# Substitutions in a minibinder against a DUF7668 protein

The target is a DUF7668 domain-containing protein from Bacillales.

Target sequence: MKEKDEILALLIPLVEDLVSGKLELIKETGRSGPYTVEELKEQLDDYGGTLTASPEIDYKNLDLYEIDDEPEWVMEYELWVDGEKSDLTLTCTVRLTDQEKSIAIDSIHVL

Starting binder sequence: MKEPFVVRLERDIFGRYYIRLPGGKALYLPESELAKGKLIYKTKMYEIYYDEKEKVYVLVVLRELKKVNI

Structure prediction before any mutation:
Amino acid sequence: MKEKDEILALLIPLVEDLVSGKLELIKETGRSGPYTVEELKEQLDDYGGTLTASPEIDYKNLDLYEIDDEPEWVMEYELWVDGEKSDLTLTCTVRLTDQEKSIAIDSIHVL
Amino acid sequence: MKEPFVVRLERDIFGRYYIRLPGGKALYLPESELAKGKLIYKTKMYEIYYDEKEKVYVLVVLRELKKVNI
Repeated sequence: MKEKDEILALLIPLVEDLVSGKLELIKETGRSGPYTVEELKEQLDDYGGTLTASPEIDYKNLDLYEIDDEPEWVMEYELWVDGEKSDLTLTCTVRLTDQEKSIAIDSIHVL
Repeated sequence: MKEPFVVRLERDIFGRYYIRLPGGKALYLPESELAKGKLIYKTKMYEIYYDEKEKVYVLVVLRELKKVNI
């Protein structure tokens, strides 16, 4: 579907910024949701290991959920840790309107 | 309004704490979040909190979302 490409265009930079440790940038660009930079770091540190780059093809394995009658989607994507796909799951909300194309973190938890 | 229901904080064989979500996934909760003793988890789908009076965890389904294939 057409919206999936737009969603990936938002998700991939967010995951890359997480892997690169650019938590201040995530906060400054409005992608951190209700969390401070310190809270994001705590969520990642609690899991252990080191976030590593996701293979490009793996982004096709995201789980995507639509919100009825709204231009919003919820996505779940399993992050890669120490070179392996993990159960540490990034949950995000994406909005796609003519005026707004945005992604924000809802949670980072093992699911 | 969705009716809340009581859920159990369970522990796996490695000592990690989790709550089973509707649909069968296990939400794992770090001890730092459990120590806060209040609203523990909130997404567009679920809210989980600890009820201090009844000494139980309570789950509220906020929305049922439809999975998109692709």

Every structure and binding outcome described here is a computational prediction, not a measurement.

## The binder's loops and fourth strand

Is M45Q expected to increase the affinity of the starting binder for the target?

Prediction: Yes, an increase is expected. The binder's loop residue M45 only grazes target E76, and Q45 has no lasting contact, although binder K66 now rests against target E66. A polar amide may suit this acidic neighbourhood better than methionine does. M45Q is carried forward as the running best.

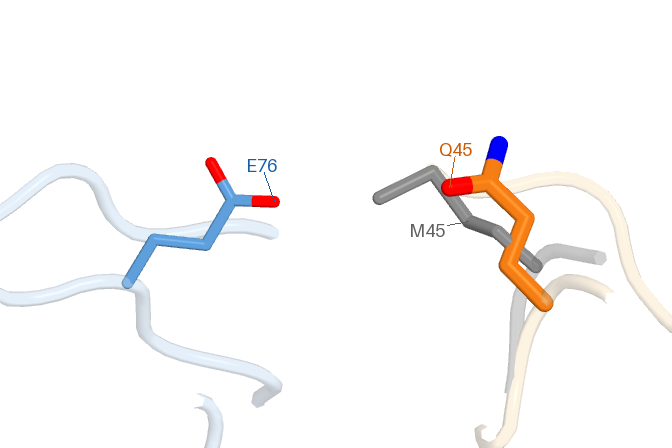
M45Q beside target E76, with the old side chain in gray, the new one in orange and the target residue in blue. In every panel, a dashed line is a polar contact in that particular model; the description keeps to bonds found in a majority of the models.

Is the G23Y mutant predicted to bind less or more avidly than the running best?

Prediction: Less avidly. Neither glycine nor tyrosine at this binder loop position holds a contact with the target, so the contacts do not explain the loss. G23 stays.

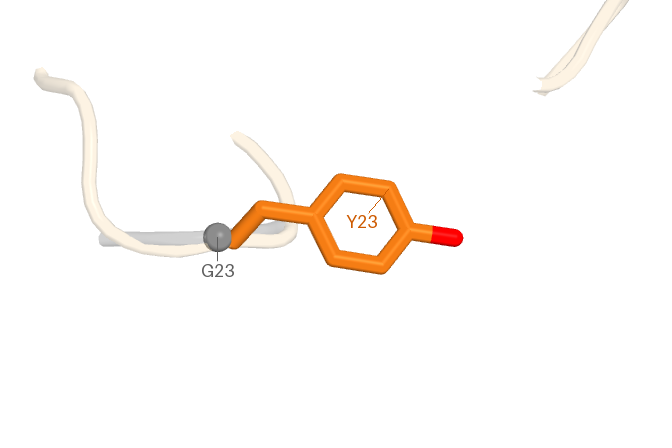
G23Y, with no target residue near enough to be drawn.

If the binder carried L27I, would its modelled binding get stronger?

Prediction: No, it would weaken instead. From the binder's fourth strand, both side chains lie against target H109 and L111. Isoleucine branches closer to the backbone than leucine, so a poorer fit to the same partners is a plausible cause. L27 is retained.

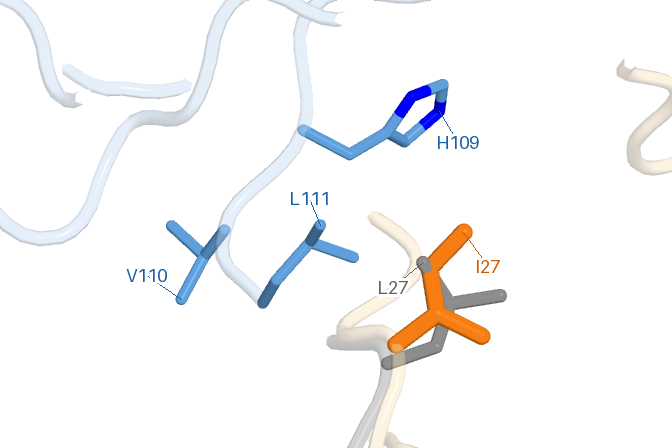
L27I with target H109, V110 and L111.

## The binder's C-terminal stretch and the wider contact surface

In which direction does K25N+V68R push predicted binding?

Prediction: Downward. Binder K25, on the fourth strand, forms a salt bridge with target E76 that neutral asparagine cannot replace. In the binder's tail, V68 nestles among target M1, L64, Y65 and E66. Arginine keeps the backbone hydrogen bond to target L64 but trades that packing for a salt bridge to E66 and contact with W73. Either substitution could be responsible, and neither is kept.

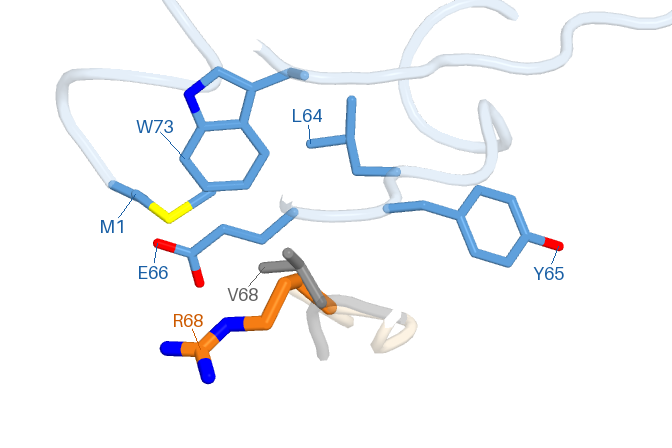
V68R with target M1, L64, Y65, E66 and W73.

Is P30S+V68K expected to raise affinity for the target?

Prediction: No; a decrease is expected. At binder loop position 30, serine replaces proline's packing against target D46 with a hydrogen bond. Binder K68 keeps the backbone bond to target L64 and reaches W73, but gives up valine's packing. The resemblance to V68R suggests that a long, charged side chain fits poorly here, though neither mutant isolates that effect. The pair is set aside.

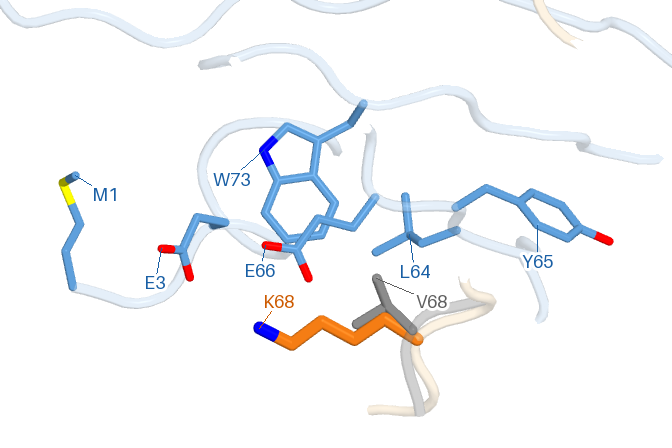
V68K with target M1, E3, L64, Y65, E66 and W73.

Does the E64K+L65S mutant bind less or more avidly than the running best in the model?

Prediction: More avidly. Binder E64 has no regular partner, whereas K64 lies against target D68 and makes a backbone-to-backbone hydrogen bond with it. Next door, on the binder's eighth strand, the smaller S65 still touches target I67 but lets go of Y65 and V74. Farther off, binder K25 gains a salt bridge to target D63, and binder Y41 and T43 meet target S107 and T91, respectively. The binder may be settling differently against the target, but the credit cannot be divided. Both substitutions join the running best.

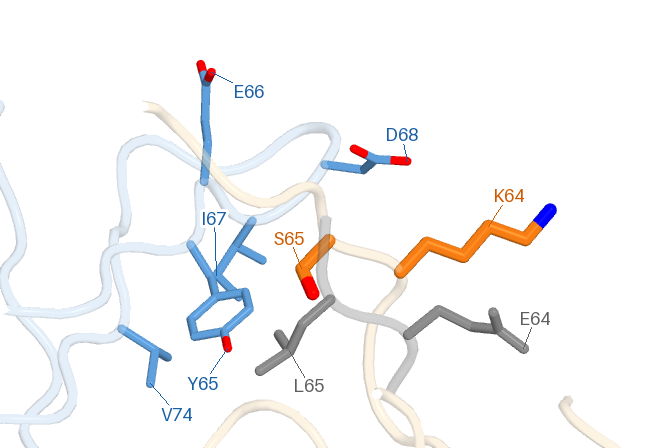
L65S and E64K with target Y65, E66, I67, D68 and V74.

Would computed binding get stronger if the binder carried L27M?

Prediction: No, it would weaken. Methionine still touches target H109 and L111, but binder T43 parts from target T91, and binder I70 from target L64. Together with L27I, this suggests that the site rewards leucine's particular shape beyond its hydrophobicity. Leucine stays.

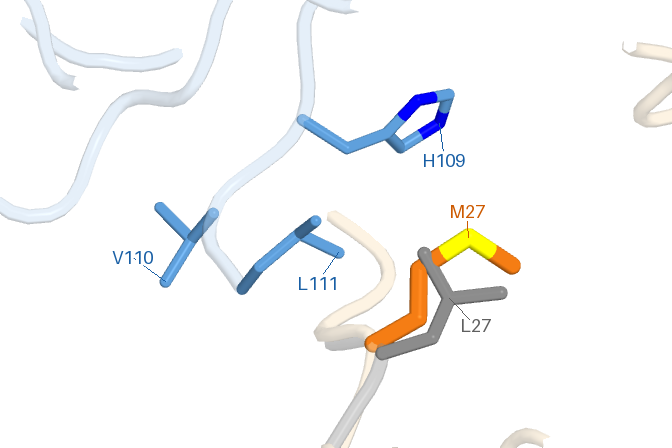
L27M with target H109, V110 and L111.

Which way does K64L move predicted binding?

Prediction: Nowhere; it stays about level. Leucine in this binder loop preserves both the backbone hydrogen bond and the packing with target D68. Lysine's positive charge therefore seems to add little, despite its acidic neighbour. The running best keeps K64.

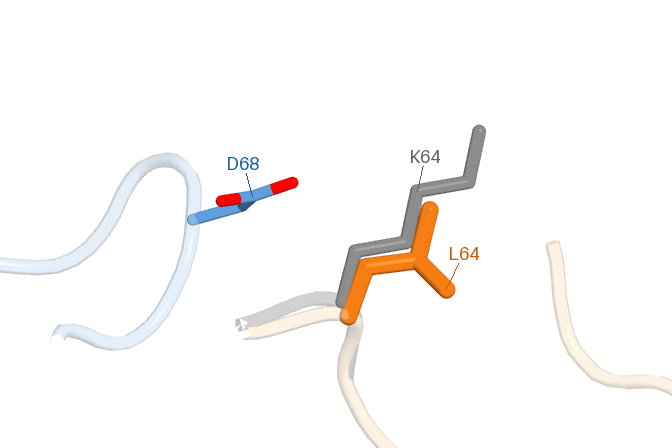
K64L beside target D68.

Is K67W+I70D expected to increase the binder's affinity?

Prediction: No; it is expected to fall. On the binder's eighth strand, tryptophan stays against target Y65 but offers target D63 a hydrogen bond in place of lysine's salt bridge. At the binder's tip, aspartate forms a salt bridge with target K4 while giving up isoleucine's packing against K4, K60, L62 and L64. The new charge pair apparently fails to offset the combined losses, and both substitutions are dropped.

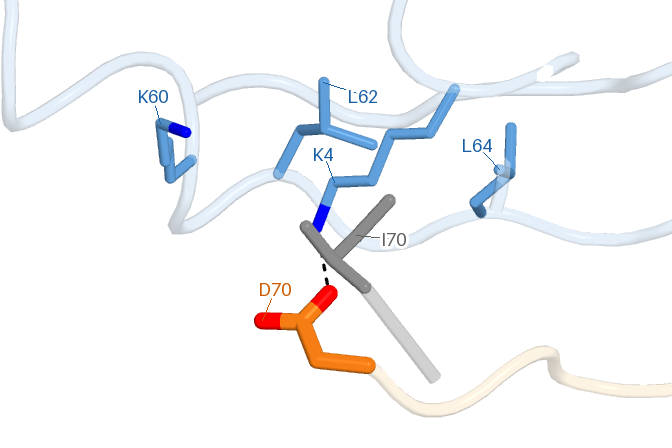
I70D with target K4, K60, L62 and L64.

## Around target H109 and D46

Is the Y41E+S65T mutant modelled to bind less or more avidly than the running best?

Prediction: Far less avidly. Y41, on the binder's fifth strand, lies against target S107 and H109, and glutamate replaces that packing with hydrogen bonds. Binder T65 keeps contact with target I67 and adds E66. Elsewhere, binder T43, K44 and K64 lose packing, and binder E33 comes close to the like-charged target D46. Exchanging an aromatic ring for a negative charge is a plausible cause, although S65T may contribute. Neither is adopted.

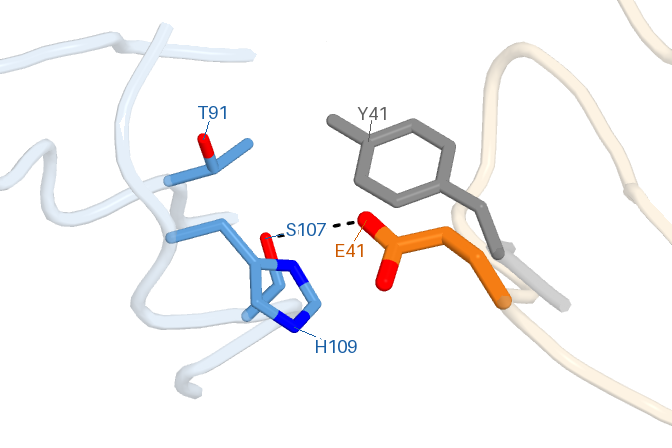
Y41E with target T91, S107 and H109.

If the binder carried Y28R+E33V, would its predicted binding strengthen?

Prediction: No, it would weaken greatly. On the binder's fourth strand, R28 retains tyrosine's backbone hydrogen bond and packing with target V110. In the following loop, V33 loses both the hydrogen bond and the packing that glutamate makes with target H109. That is the most visible loss, but the missing tyrosine ring could matter too. The running best is unchanged.

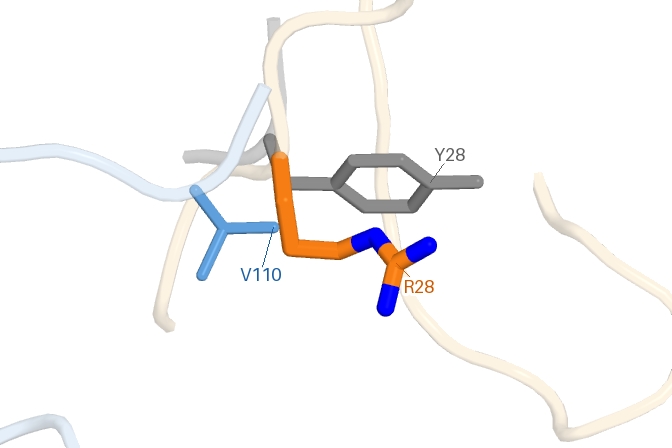
Y28R beside target V110.

In which direction does P30K push computed binding?

Prediction: Upward. In the running best, binder P30 no longer has a consistent partner. Lysine reaches a target helix, where it hydrogen-bonds to Q43 and lies against D46, forming a salt bridge. Its length and positive charge appear to suit this acidic site, even though binder E33 and I70 lose some packing. P30K is carried forward.

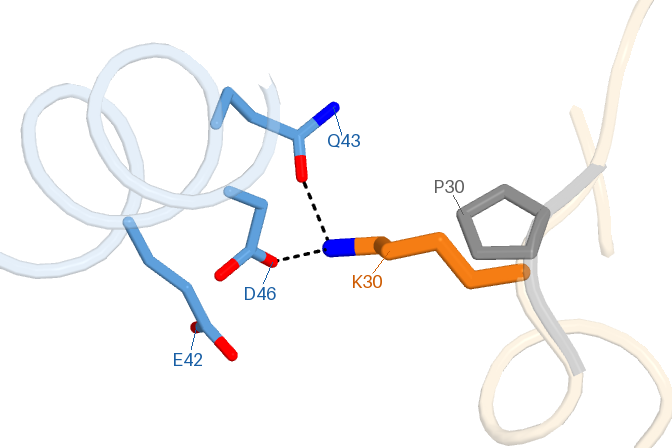
P30K with target E42, Q43 and D46.

## The target's strands and the binder's periphery

Is V68F expected to improve affinity?

Prediction: No; a decline is expected. In the running best, binder V68 holds only its backbone hydrogen bond to target L64. Phenylalanine keeps it and adds packing against target M1, L64 and W73, while binder K67 loses packing with target D63. Extra contact need not mean a better fit: as with arginine and lysine, a larger side chain may unsettle the tail. V68 remains.

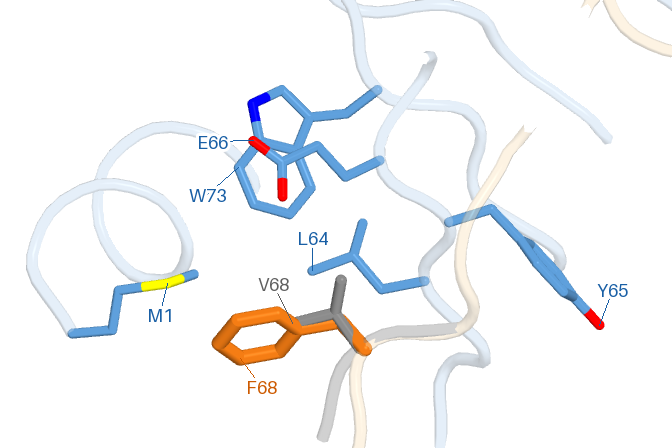
V68F with target M1, L64, Y65, E66 and W73.

Should the Y28M mutant be expected to bind less or more avidly than the running best?

Prediction: Less avidly. Methionine preserves the backbone bond and packing with target V110. However, binder K30 loses its hydrogen bond to target Q43 and its packing against D46, and binder K25 leaves target L111. The tyrosine ring may help position the binder's fourth strand and adjoining loop, which would also fit the Y28R+E33V result. Y28 is kept.

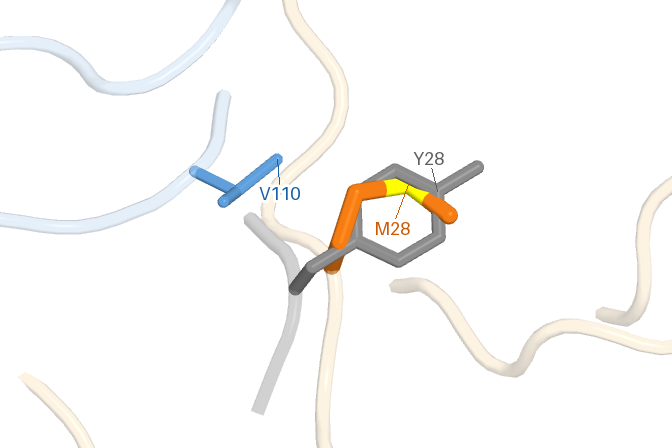
Y28M beside target V110.

Would modelled binding get stronger with G23Y+R63V?

Prediction: Yes, it would get stronger. Binder Y23 now rests against target Y65. In another binder loop, V63 maintains contact with target I67 but lacks arginine's salt bridge to target E70. Binder Y28 and Y41 both gain contact with target L111, while binder K25 and K30 lose some packing.

G23Y alone finds no partner and is unfavourable in the earlier design, so its effect may depend on the surrounding sequence. Alternatively, R63V may supply the gain. Both enter the running best.

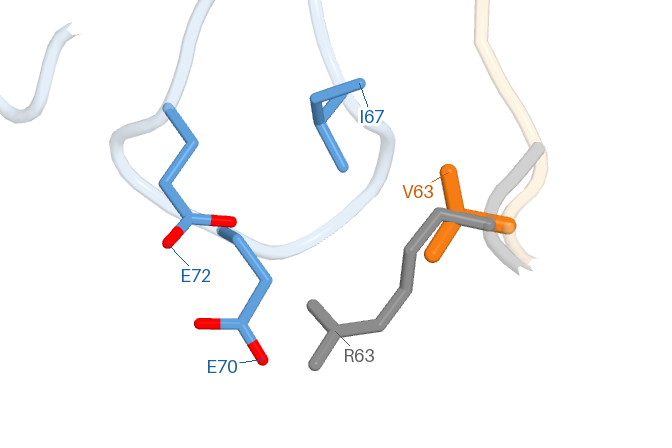
R63V with target I67, E70 and E72.

Where does V58I+I70Q take predicted binding?

Prediction: Nowhere much; it stays about the same. Position 58, on the binder's seventh strand, has no persistent target contact with either side chain. Binder Q70 only brushes target K4, whereas isoleucine sits against K4 and L62. A new salt bridge between binder K66 and target D68 may compensate, or the terminal packing may matter little. The pair is not kept.

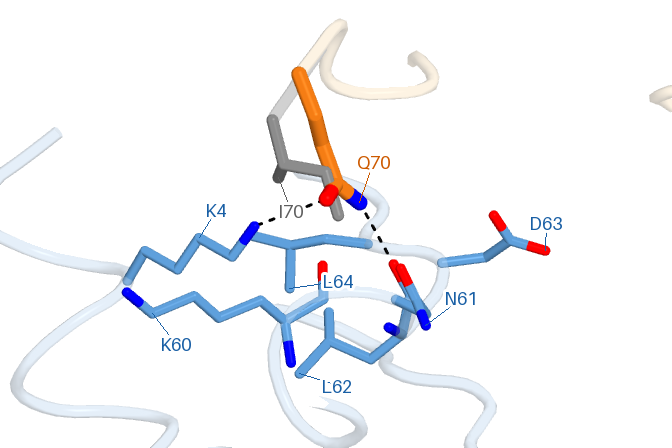
I70Q with target K4, K60, N61, L62, D63 and L64.

Is F14E+R20Y expected to increase affinity for the target?

Prediction: No; essentially no change is expected. Binder positions 14, in a loop, and 20, on the third strand, do not engage the target before or after substitution. This probably explains why such large changes in chemistry are tolerated. The running best stands.

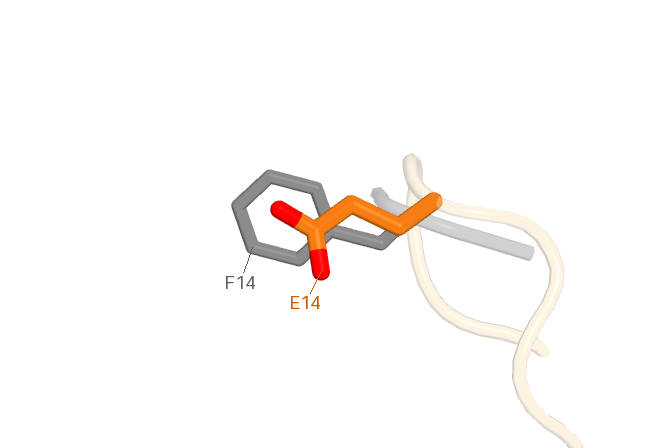
F14E, with no target residue close enough to appear.

Is the R20Y+V58I mutant predicted to bind less or more avidly than the running best?

Prediction: About equally avidly. Neither the old nor the new residues at these binder strand positions hold a target contact, in keeping with the neutral results of their other pairings. Neither substitution is taken up.

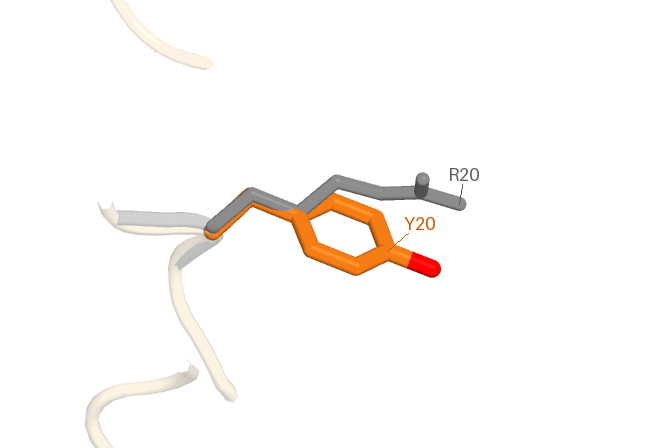
R20Y, with no target residue near enough to show.

If the binder carried K25E+K64I, would its computed binding get stronger?

Prediction: No, it would weaken sharply. Binder K25 forms salt bridges with target D63 and E76, and glutamate removes both while placing a negative charge near E76. The salt bridge from binder R16 to target D87 also disappears, as does the packing of binder Y28 and Y41 against target L111. Binder I64 preserves the backbone bond and packing with target D68. Since K64L is tolerated, the charge reversal is the likelier cause, though it is not tested alone. Both substitutions are discarded.

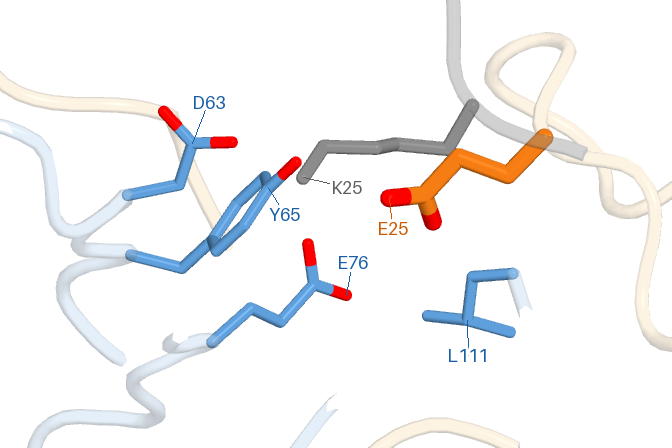
K25E with target D63, Y65, E76 and L111.

## The whole interface

The overall best design carries G23Y+P30K+M45Q+R63V+E64K+L65S. It is predicted to bind far better than the starting binder, and its interface is modelled with confidence.

Final binder sequence: MKEPFVVRLERDIFGRYYIRLPYGKALYLKESELAKGKLIYKTKQYEIYYDEKEKVYVLVVLVKSKKVNI

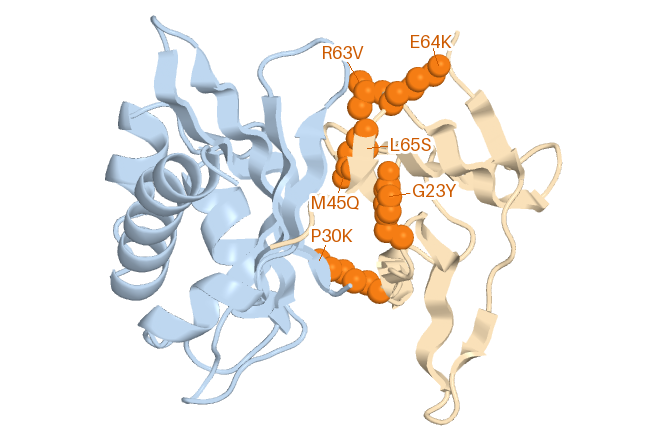
The final complex, with the target in pale blue, the binder in pale orange and the side chains that differ from the start as orange spheres.

The predictions favor a binder that pairs its backbone with two stretches of the target. Binder positions 64, 66 and 68 hydrogen-bond to target D68, E66 and L64, respectively, and binder position 28 bonds to target V110. Side chains still matter along these stretches. Compact valine is preferred at binder position 68 and tyrosine at 28, whereas 64 accepts lysine or leucine.

Around target H109 and L111, the favored binder has leucine at 27, tyrosine at 41 and a hydrogen-bonding glutamate at 33, although the evidence for the last two comes from paired substitutions. Near target Y65 and I67, it has glutamine at 45, which helps on its own, and Y23, V63 and S65, each favored only as part of a pair.

The target's acidic surface appears to call for positive partners. Binder K25 faces target D63 and E76, binder K67 also pairs with D63, and binder K30 reaches the target helix bearing Q43 and D46. Binder R16 and K44 add salt bridges to target D87 and E72, though neither is tested by substitution.

The predictions argue against acidic side chains at binder positions 25 and 41, larger ones at 68, and replacing L27 or Y28 merely because a substitute touches the same partners. They suggest little to gain from the changes tried at binder positions 14, 20 and 58, which do not engage the target.